Side-chain changes in a minibinder against a YkgJ family cysteine cluster protein

The surface that the binder covers on the YkgJ family cysteine cluster protein of Chroococcus sp. FPU101 is formed by helices and adjoining loops, and combines a hydrophobic patch with many acidic and glutamine side chains. All structures and binding outcomes here are computed predictions, not measurements.

Target sequence: MMETWQCAKQCGACCHLDPQERPDLEDYLSHDELEQYLGMVGNDGWCVNFDQLTRQCQIYDSRPRFCCVKPDTFEQMYQISPSEFNEFAIDCCRQQITGVYGENSPEMKRYNQVIKTTR

Starting binder, 67 residues: PPSERVRRIFRRLRRPLRFLIRRNAGRDAEEIVAAMAERLARRGDLTRREYLAVVDLMLAYAREELR

The binder's first helix lays Pro16 against target Tyr78, Ile80 and Phe88, with Phe19 alongside and arginines reaching target Asp27 and Glu87. Its second helix meets the loop around target Gln79. Each variant is made from the baseline, the best design so far, and compared with it.

The first variant changes arginine 12 to tyrosine, arginine 23 to glutamate and arginine 39 to lysine. Should these changes be made, recognition of the target is predicted to deteriorate sharply. In the baseline, Arg12 hydrogen-bonds to target Gln79 and the Met77 backbone, while Arg23 and Arg39 form salt bridges with target Glu87 and Glu84, respectively. The variant cannot be placed reliably on the target. Repulsion between Glu23 and target Glu87 is plausible, but cannot be separated from the other changes.

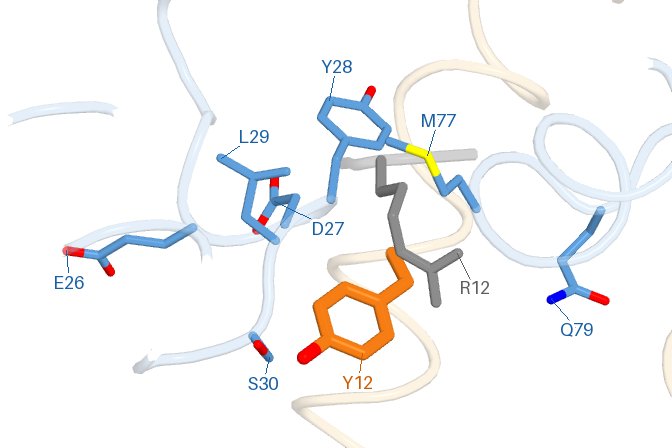
Arginine 12 to tyrosine near target Asp27, Tyr28 and Gln79, with the old side chain gray, the new one orange and target residues blue. In every panel, a dashed line is a polar contact in that particular model; the discussion ignores those that don't recur across predictions.

The phenylalanine 19 to tyrosine variant underperforms the baseline in predicted binding by a wide margin. Phe19 rests against target Glu87, Phe88 and Asp91, and no dependable binding geometry emerges for its replacement. Tyrosine adds only a hydroxyl, which suggests that this site lacks room for it or buries it without a suitable partner.

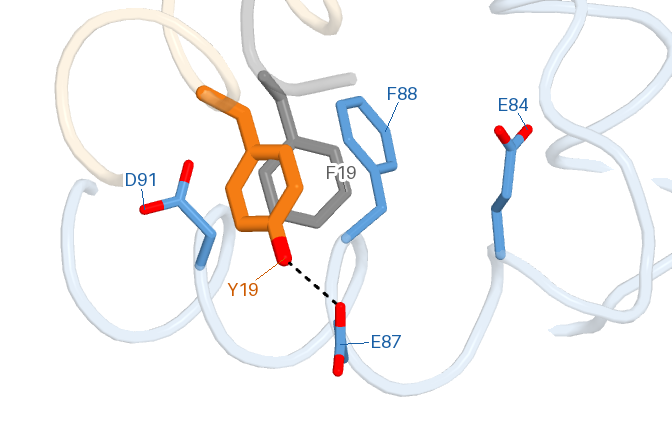
Phenylalanine 19 to tyrosine beside target Glu87, Phe88 and Asp91.

With leucine 13 to alanine and arginine 15 to tryptophan in place, modelled engagement of the target is worse than for the baseline. Leu13 originally touches target Tyr78 and Gln79, and Arg15 lies on target Cys92 while hydrogen-bonding to Gln95. A rigid indole may be unable to reproduce arginine's reach, although the new contacts are uncertain and either change could be responsible.

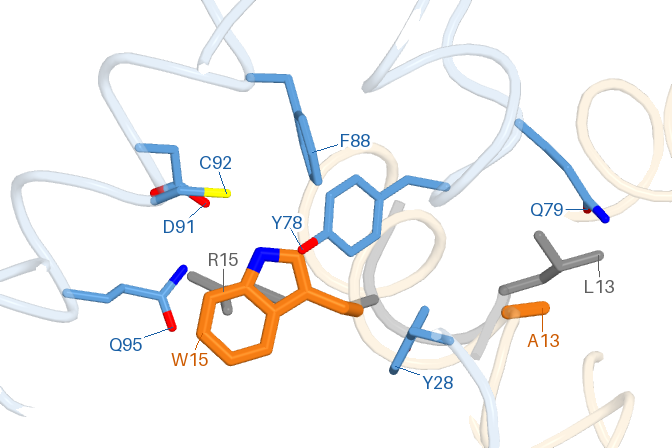
Arginine 15 to tryptophan and leucine 13 to alanine, with target Tyr78, Gln79, Cys92 and Gln95.

Given arginine 12 to glutamine, the variant is expected to roughly equal the baseline in binding. Gln12 stays against target Asp27 and Tyr28 and forms hydrogen bonds there, replacing those from arginine to target Met77 and Gln79. Elsewhere, binder Arg8 and Arg22 gain salt bridges while Leu20 loses contact. A positive charge at position 12 thus appears dispensable, but the change is not kept.

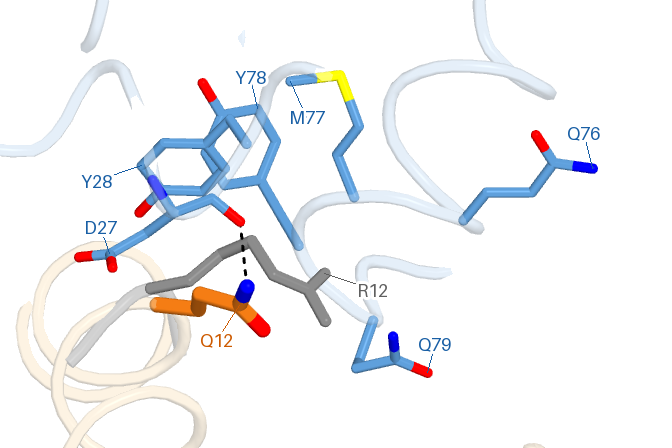
Arginine 12 to glutamine among target Asp27, Tyr28, Met77 and Gln79.

The model suggests that changing leucine 13 to asparagine and leucine 20 to methionine leaves affinity about where it was. Leu13 packs against target Tyr78 and Gln79, and Leu20 against target Ile80 and Glu84, whereas their replacements only graze Gln79 and Glu84. Either that packing contributes little, or new interactions offset its loss, including a salt bridge from binder Arg15 to target Asp24.

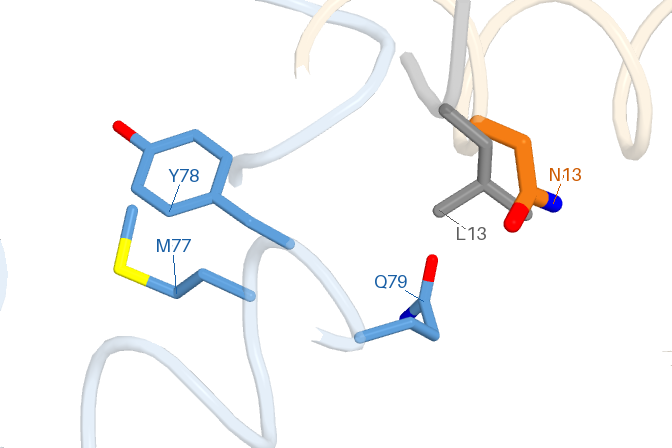
Leucine 13 to asparagine next to target Met77, Tyr78 and Gln79.

For arginine 11 to lysine, phenylalanine 19 to tryptophan and arginine 23 to asparagine together, the computed binding verdict is unfavorable. The arginines being replaced form salt bridges with target Asp27 and Glu87. Lysine retains a charge, but asparagine is short and neutral, and tryptophan may crowd the site at target Phe88. Without a reliable structure for the variant, these explanations remain tentative.

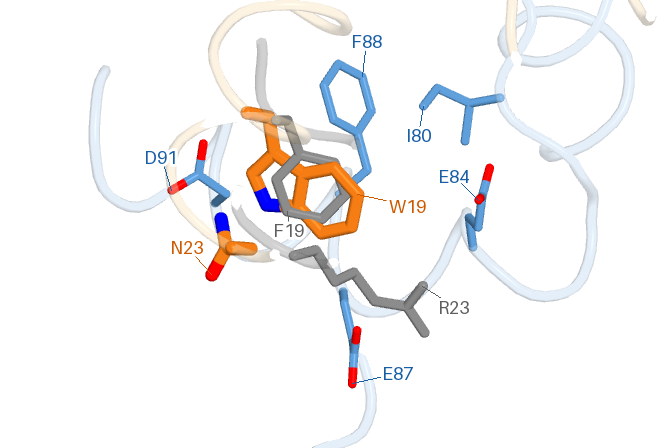
Phenylalanine 19 to tryptophan and arginine 23 to asparagine, with target Glu84, Glu87, Phe88 and Asp91.

Should arginine 39 be changed to valine, predicted recognition continues essentially unaltered. The binder gives up a salt bridge to target Glu84 and a hydrogen bond to the Gln79 backbone, but valine fits against target Glu75, Gln79 and Ser81. Binder Arg42 also pairs with target Glu75, perhaps balancing the exchange. The starting design remains the baseline.

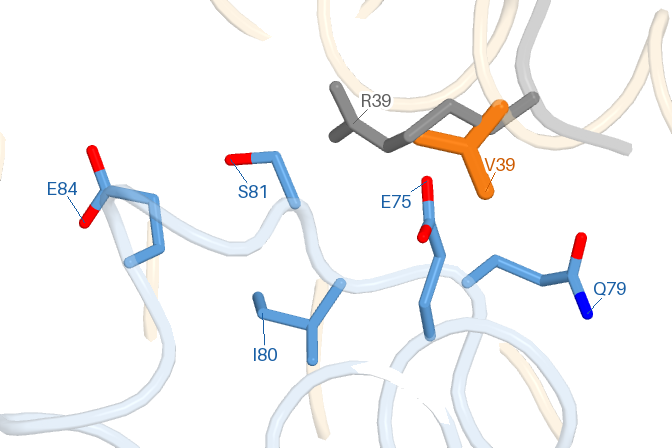
Arginine 39 to valine near target Glu75, Gln79, Ser81 and Glu84.

Modelled binding of the proline 16 to alanine variant parallels the baseline. Alanine only brushes target Tyr78, Ile80 and Phe88, where the proline ring sits closely. Binder Arg15 shifts from target Cys92 onto Tyr78 and Phe88, and may make up for the lighter contact.

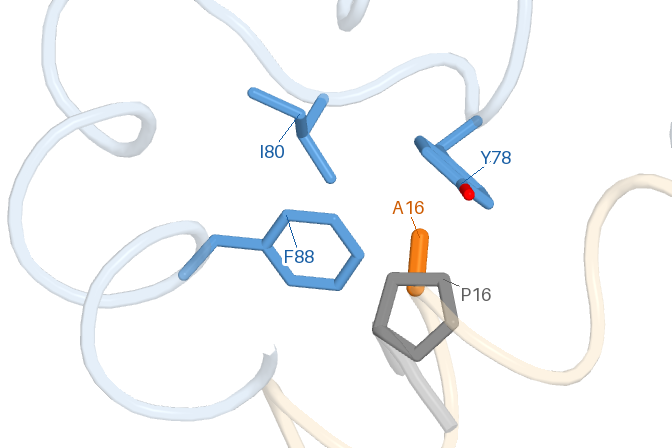
Proline 16 to alanine facing target Tyr78, Ile80 and Phe88.

With arginine 12 to aspartate and leucine 40 to histidine in place, the target is predicted to be engaged far worse than by the baseline. Both original residues contact target Gln79, and the variant has no trustworthy bound arrangement. Since glutamine is tolerated at position 12, losing the positive charge is an unlikely explanation on its own. Aspartate may repel target Asp27, and histidine may fit poorly against the loop.

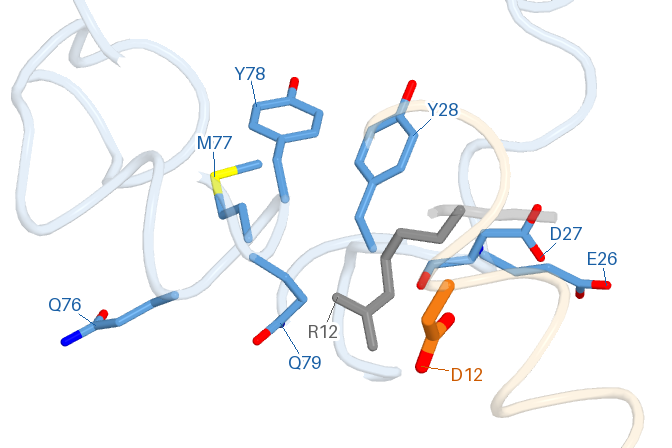
Arginine 12 to aspartate with target Glu26, Asp27, Tyr28 and Gln79.

Given leucine 13 to alanine, arginine 39 to valine and arginine 43 to glutamine, the variant is expected to surpass the baseline in binding. Ala13 makes only faint contact with target Tyr78 and Gln79. Val39 again settles on target Glu75, Gln79 and Ser81, and the hydrogen bond from position 43 moves from the backbone of target Gln76 to that of Glu75. Binder Arg42 gains a salt bridge to the same glutamate, and binder Arg15 reaches target Phe88. Shorter side chains may seat the helices better, but valine alone was neutral and no single change can take the credit. All three enter the baseline.

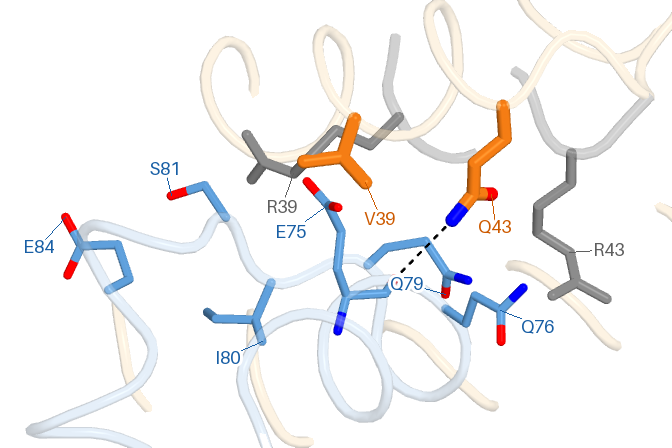
Arginine 39 to valine and arginine 43 to glutamine beside target Glu75, Gln76, Gln79 and Ser81.

The model suggests that proline 16 to alanine, made on this new baseline, leaves affinity higher than before. Alanine now packs against target Tyr78, Ile80 and Phe88 just as proline does, while target Gln79 gains contact with binder Ala13 and a hydrogen bond from binder Gln43. Alanine restores a backbone NH and favors a regular helix, which may pay off only once the surrounding side chains are smaller. The change is carried forward.

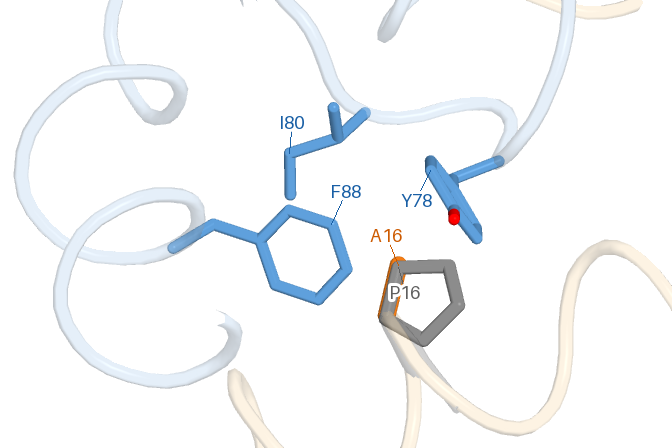
Proline 16 to alanine with target Tyr78, Ile80 and Phe88.

For arginine 12 to glutamine with arginine 15 to leucine, the predicted binding verdict is neutral. Gln12 adds hydrogen bonds to target Gln79 and the Asp27 backbone. Leu15 covers target Tyr78 and Phe88 but forfeits arginine's contacts with Cys92 and Gln95, and binder Gln43 loses its bond to target Glu75. Hydrophobic packing seems an adequate substitute at position 15, though neither change is adopted.

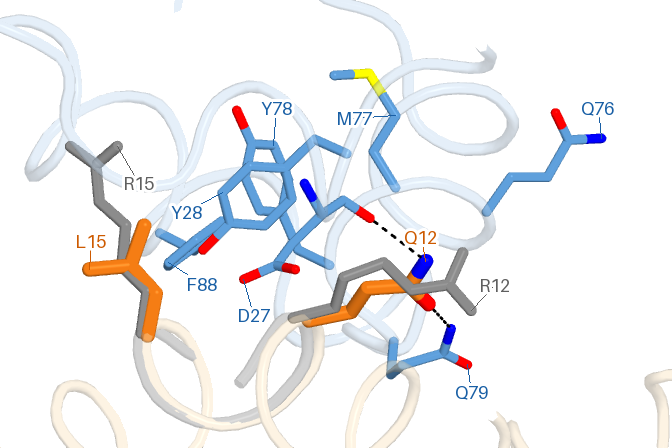
Arginine 12 to glutamine and arginine 15 to leucine near target Asp27, Tyr78, Gln79 and Phe88.

Should alanine 16 be changed to valine, valine 39 to serine and arginine 42 to lysine, recognition is expected to deteriorate. Val16 touches the same hydrophobic residues, Lys42 keeps the salt bridge to target Glu75, and Ser39 hydrogen-bonds to that glutamate while leaving target Ser81. Binder Ala13 and Leu20 lose contact with target Gln79 and Ile80, respectively. These modest differences do not clearly explain the result, although a branched valine at position 16 could disturb the helix or its seating.

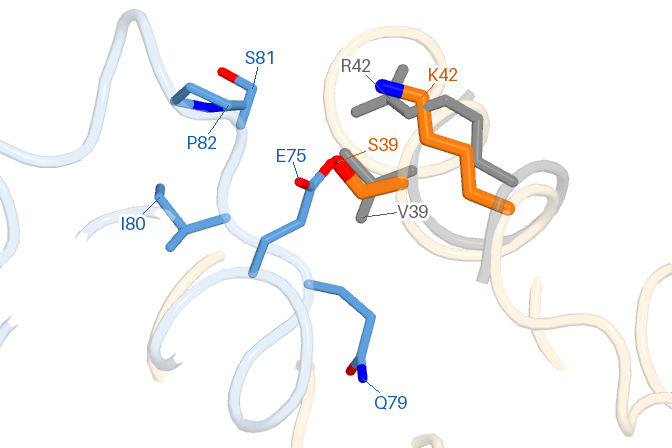
Valine 39 to serine and arginine 42 to lysine beside target Glu75, Gln79 and Ser81.

The variant combining arginine 12 to glutamine and arginine 27 to serine parallels the baseline in computed binding. Gln12 again bonds to target Asp27 and Gln79 as binder Gln43 releases target Glu75. In the binder's loop, Arg27 forms a salt bridge with target Glu84, whereas serine finds no lasting partner. That bridge appears to add little.

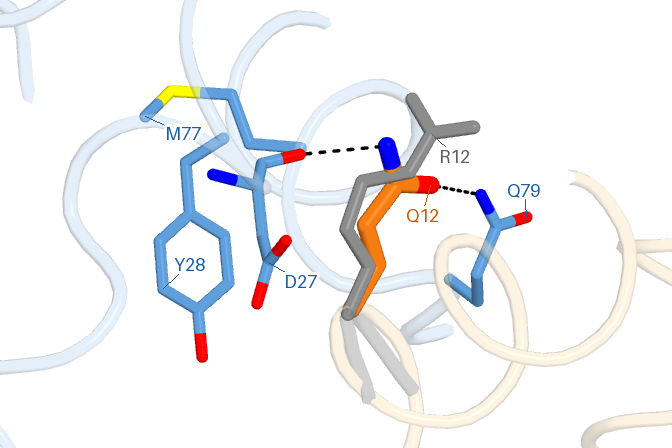
Arginine 12 to glutamine near target Asp27, Tyr28 and Gln79.

With only arginine 12 to glutamine in place, the target is engaged about as well as by the baseline, according to the model. The same trade recurs, with Gln12 gaining hydrogen bonds and binder Gln43 losing its bond to the target Glu75 backbone. This supports reading the earlier Leu15 and Ser27 changes as roughly neutral themselves. The baseline keeps Arg12.

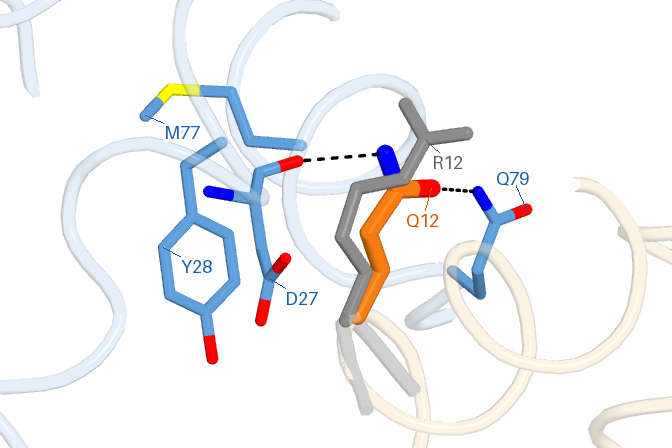
Arginine 12 to glutamine alongside target Asp27, Tyr28, Met77 and Gln79.

Given arginine 12 to glutamine and leucine 40 to alanine, the variant is expected to bind better than the baseline. Gln12 bonds to target Gln79 and the Asp27 backbone, and this time binder Gln43 retains its bond to target Glu75. Ala40 scarcely reaches target Gln79, on which leucine rested, and binder Leu20 and Arg22 lose contacts with target Ile80 and Asp91. Because glutamine alone is neutral, the gain points to Ala40, at least in the presence of Gln12. Its small size may leave room for both binder glutamines to bond around the target loop. Both changes are kept.

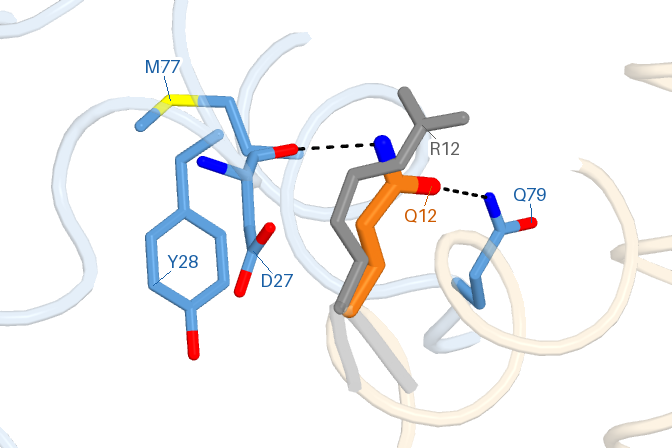
Arginine 12 to glutamine with target Asp27, Met77 and Gln79.

The model suggests that phenylalanine 19 to arginine with arginine 23 to asparagine leaves affinity far lower than before. The changes remove the ring lying against target Phe88 and the charge that pairs with target Glu84 and Glu87, and no convincing complex is obtained. Even with acids nearby, arginine at position 19 apparently cannot compensate, though the two effects are not separated.

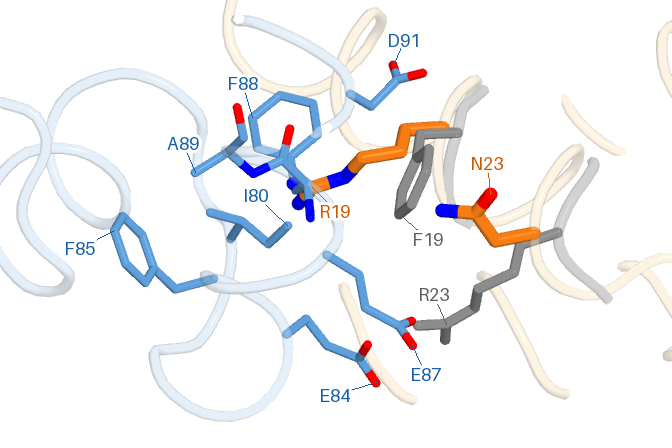
Phenylalanine 19 to arginine and arginine 23 to asparagine, overlaid on the baseline's pose near target Glu84, Glu87, Phe88 and Asp91.

The best design overall carries Gln12, Ala13, Ala16, Val39, Ala40 and Gln43. Its interface is modelled with confidence, and it is predicted to bind far better than the starting design.

Final sequence: PPSERVRRIFRQARRALRFLIRRNAGRDAEEIVAAMAEVAARQGDLTRREYLAVVDLMLAYAREELR

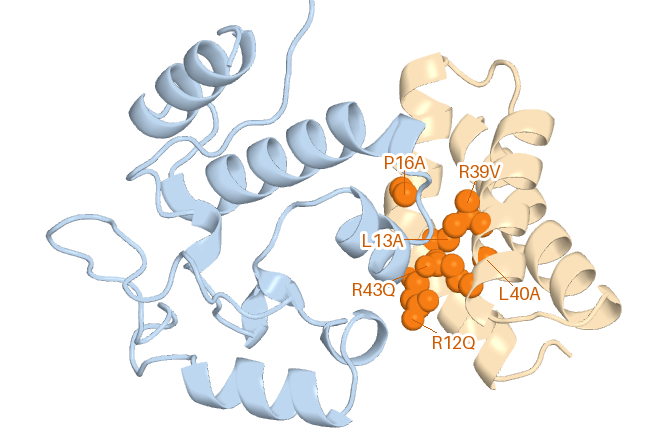
The final complex, with the target pale blue, the binder pale orange and side chains that differ from the start as orange spheres.

The predictions favor a first helix that presents phenylalanine at position 19 and alanine at 16 to the hydrophobic patch around target Phe88. Flanking arginines supply polar contacts, from positions 8 and 11 to target Asp27 and from 23 to target Glu84 and Glu87, although none is tested alone. Around target Glu75 and Gln79, the preference is for compact side chains at binder positions 13, 39 and 40, with hydrogen-bonding glutamines at 12 and 43 and a salt bridge from Arg42. These features work in combination, and several are neutral when introduced singly.

The predictions argue most directly against tyrosine at position 19. Less certainly, because other changes accompany them, they also disfavor tryptophan or arginine there, the loss of Arg23, acidic residues facing the target's acids, and bulky rings at binder positions 12, 15 and 40.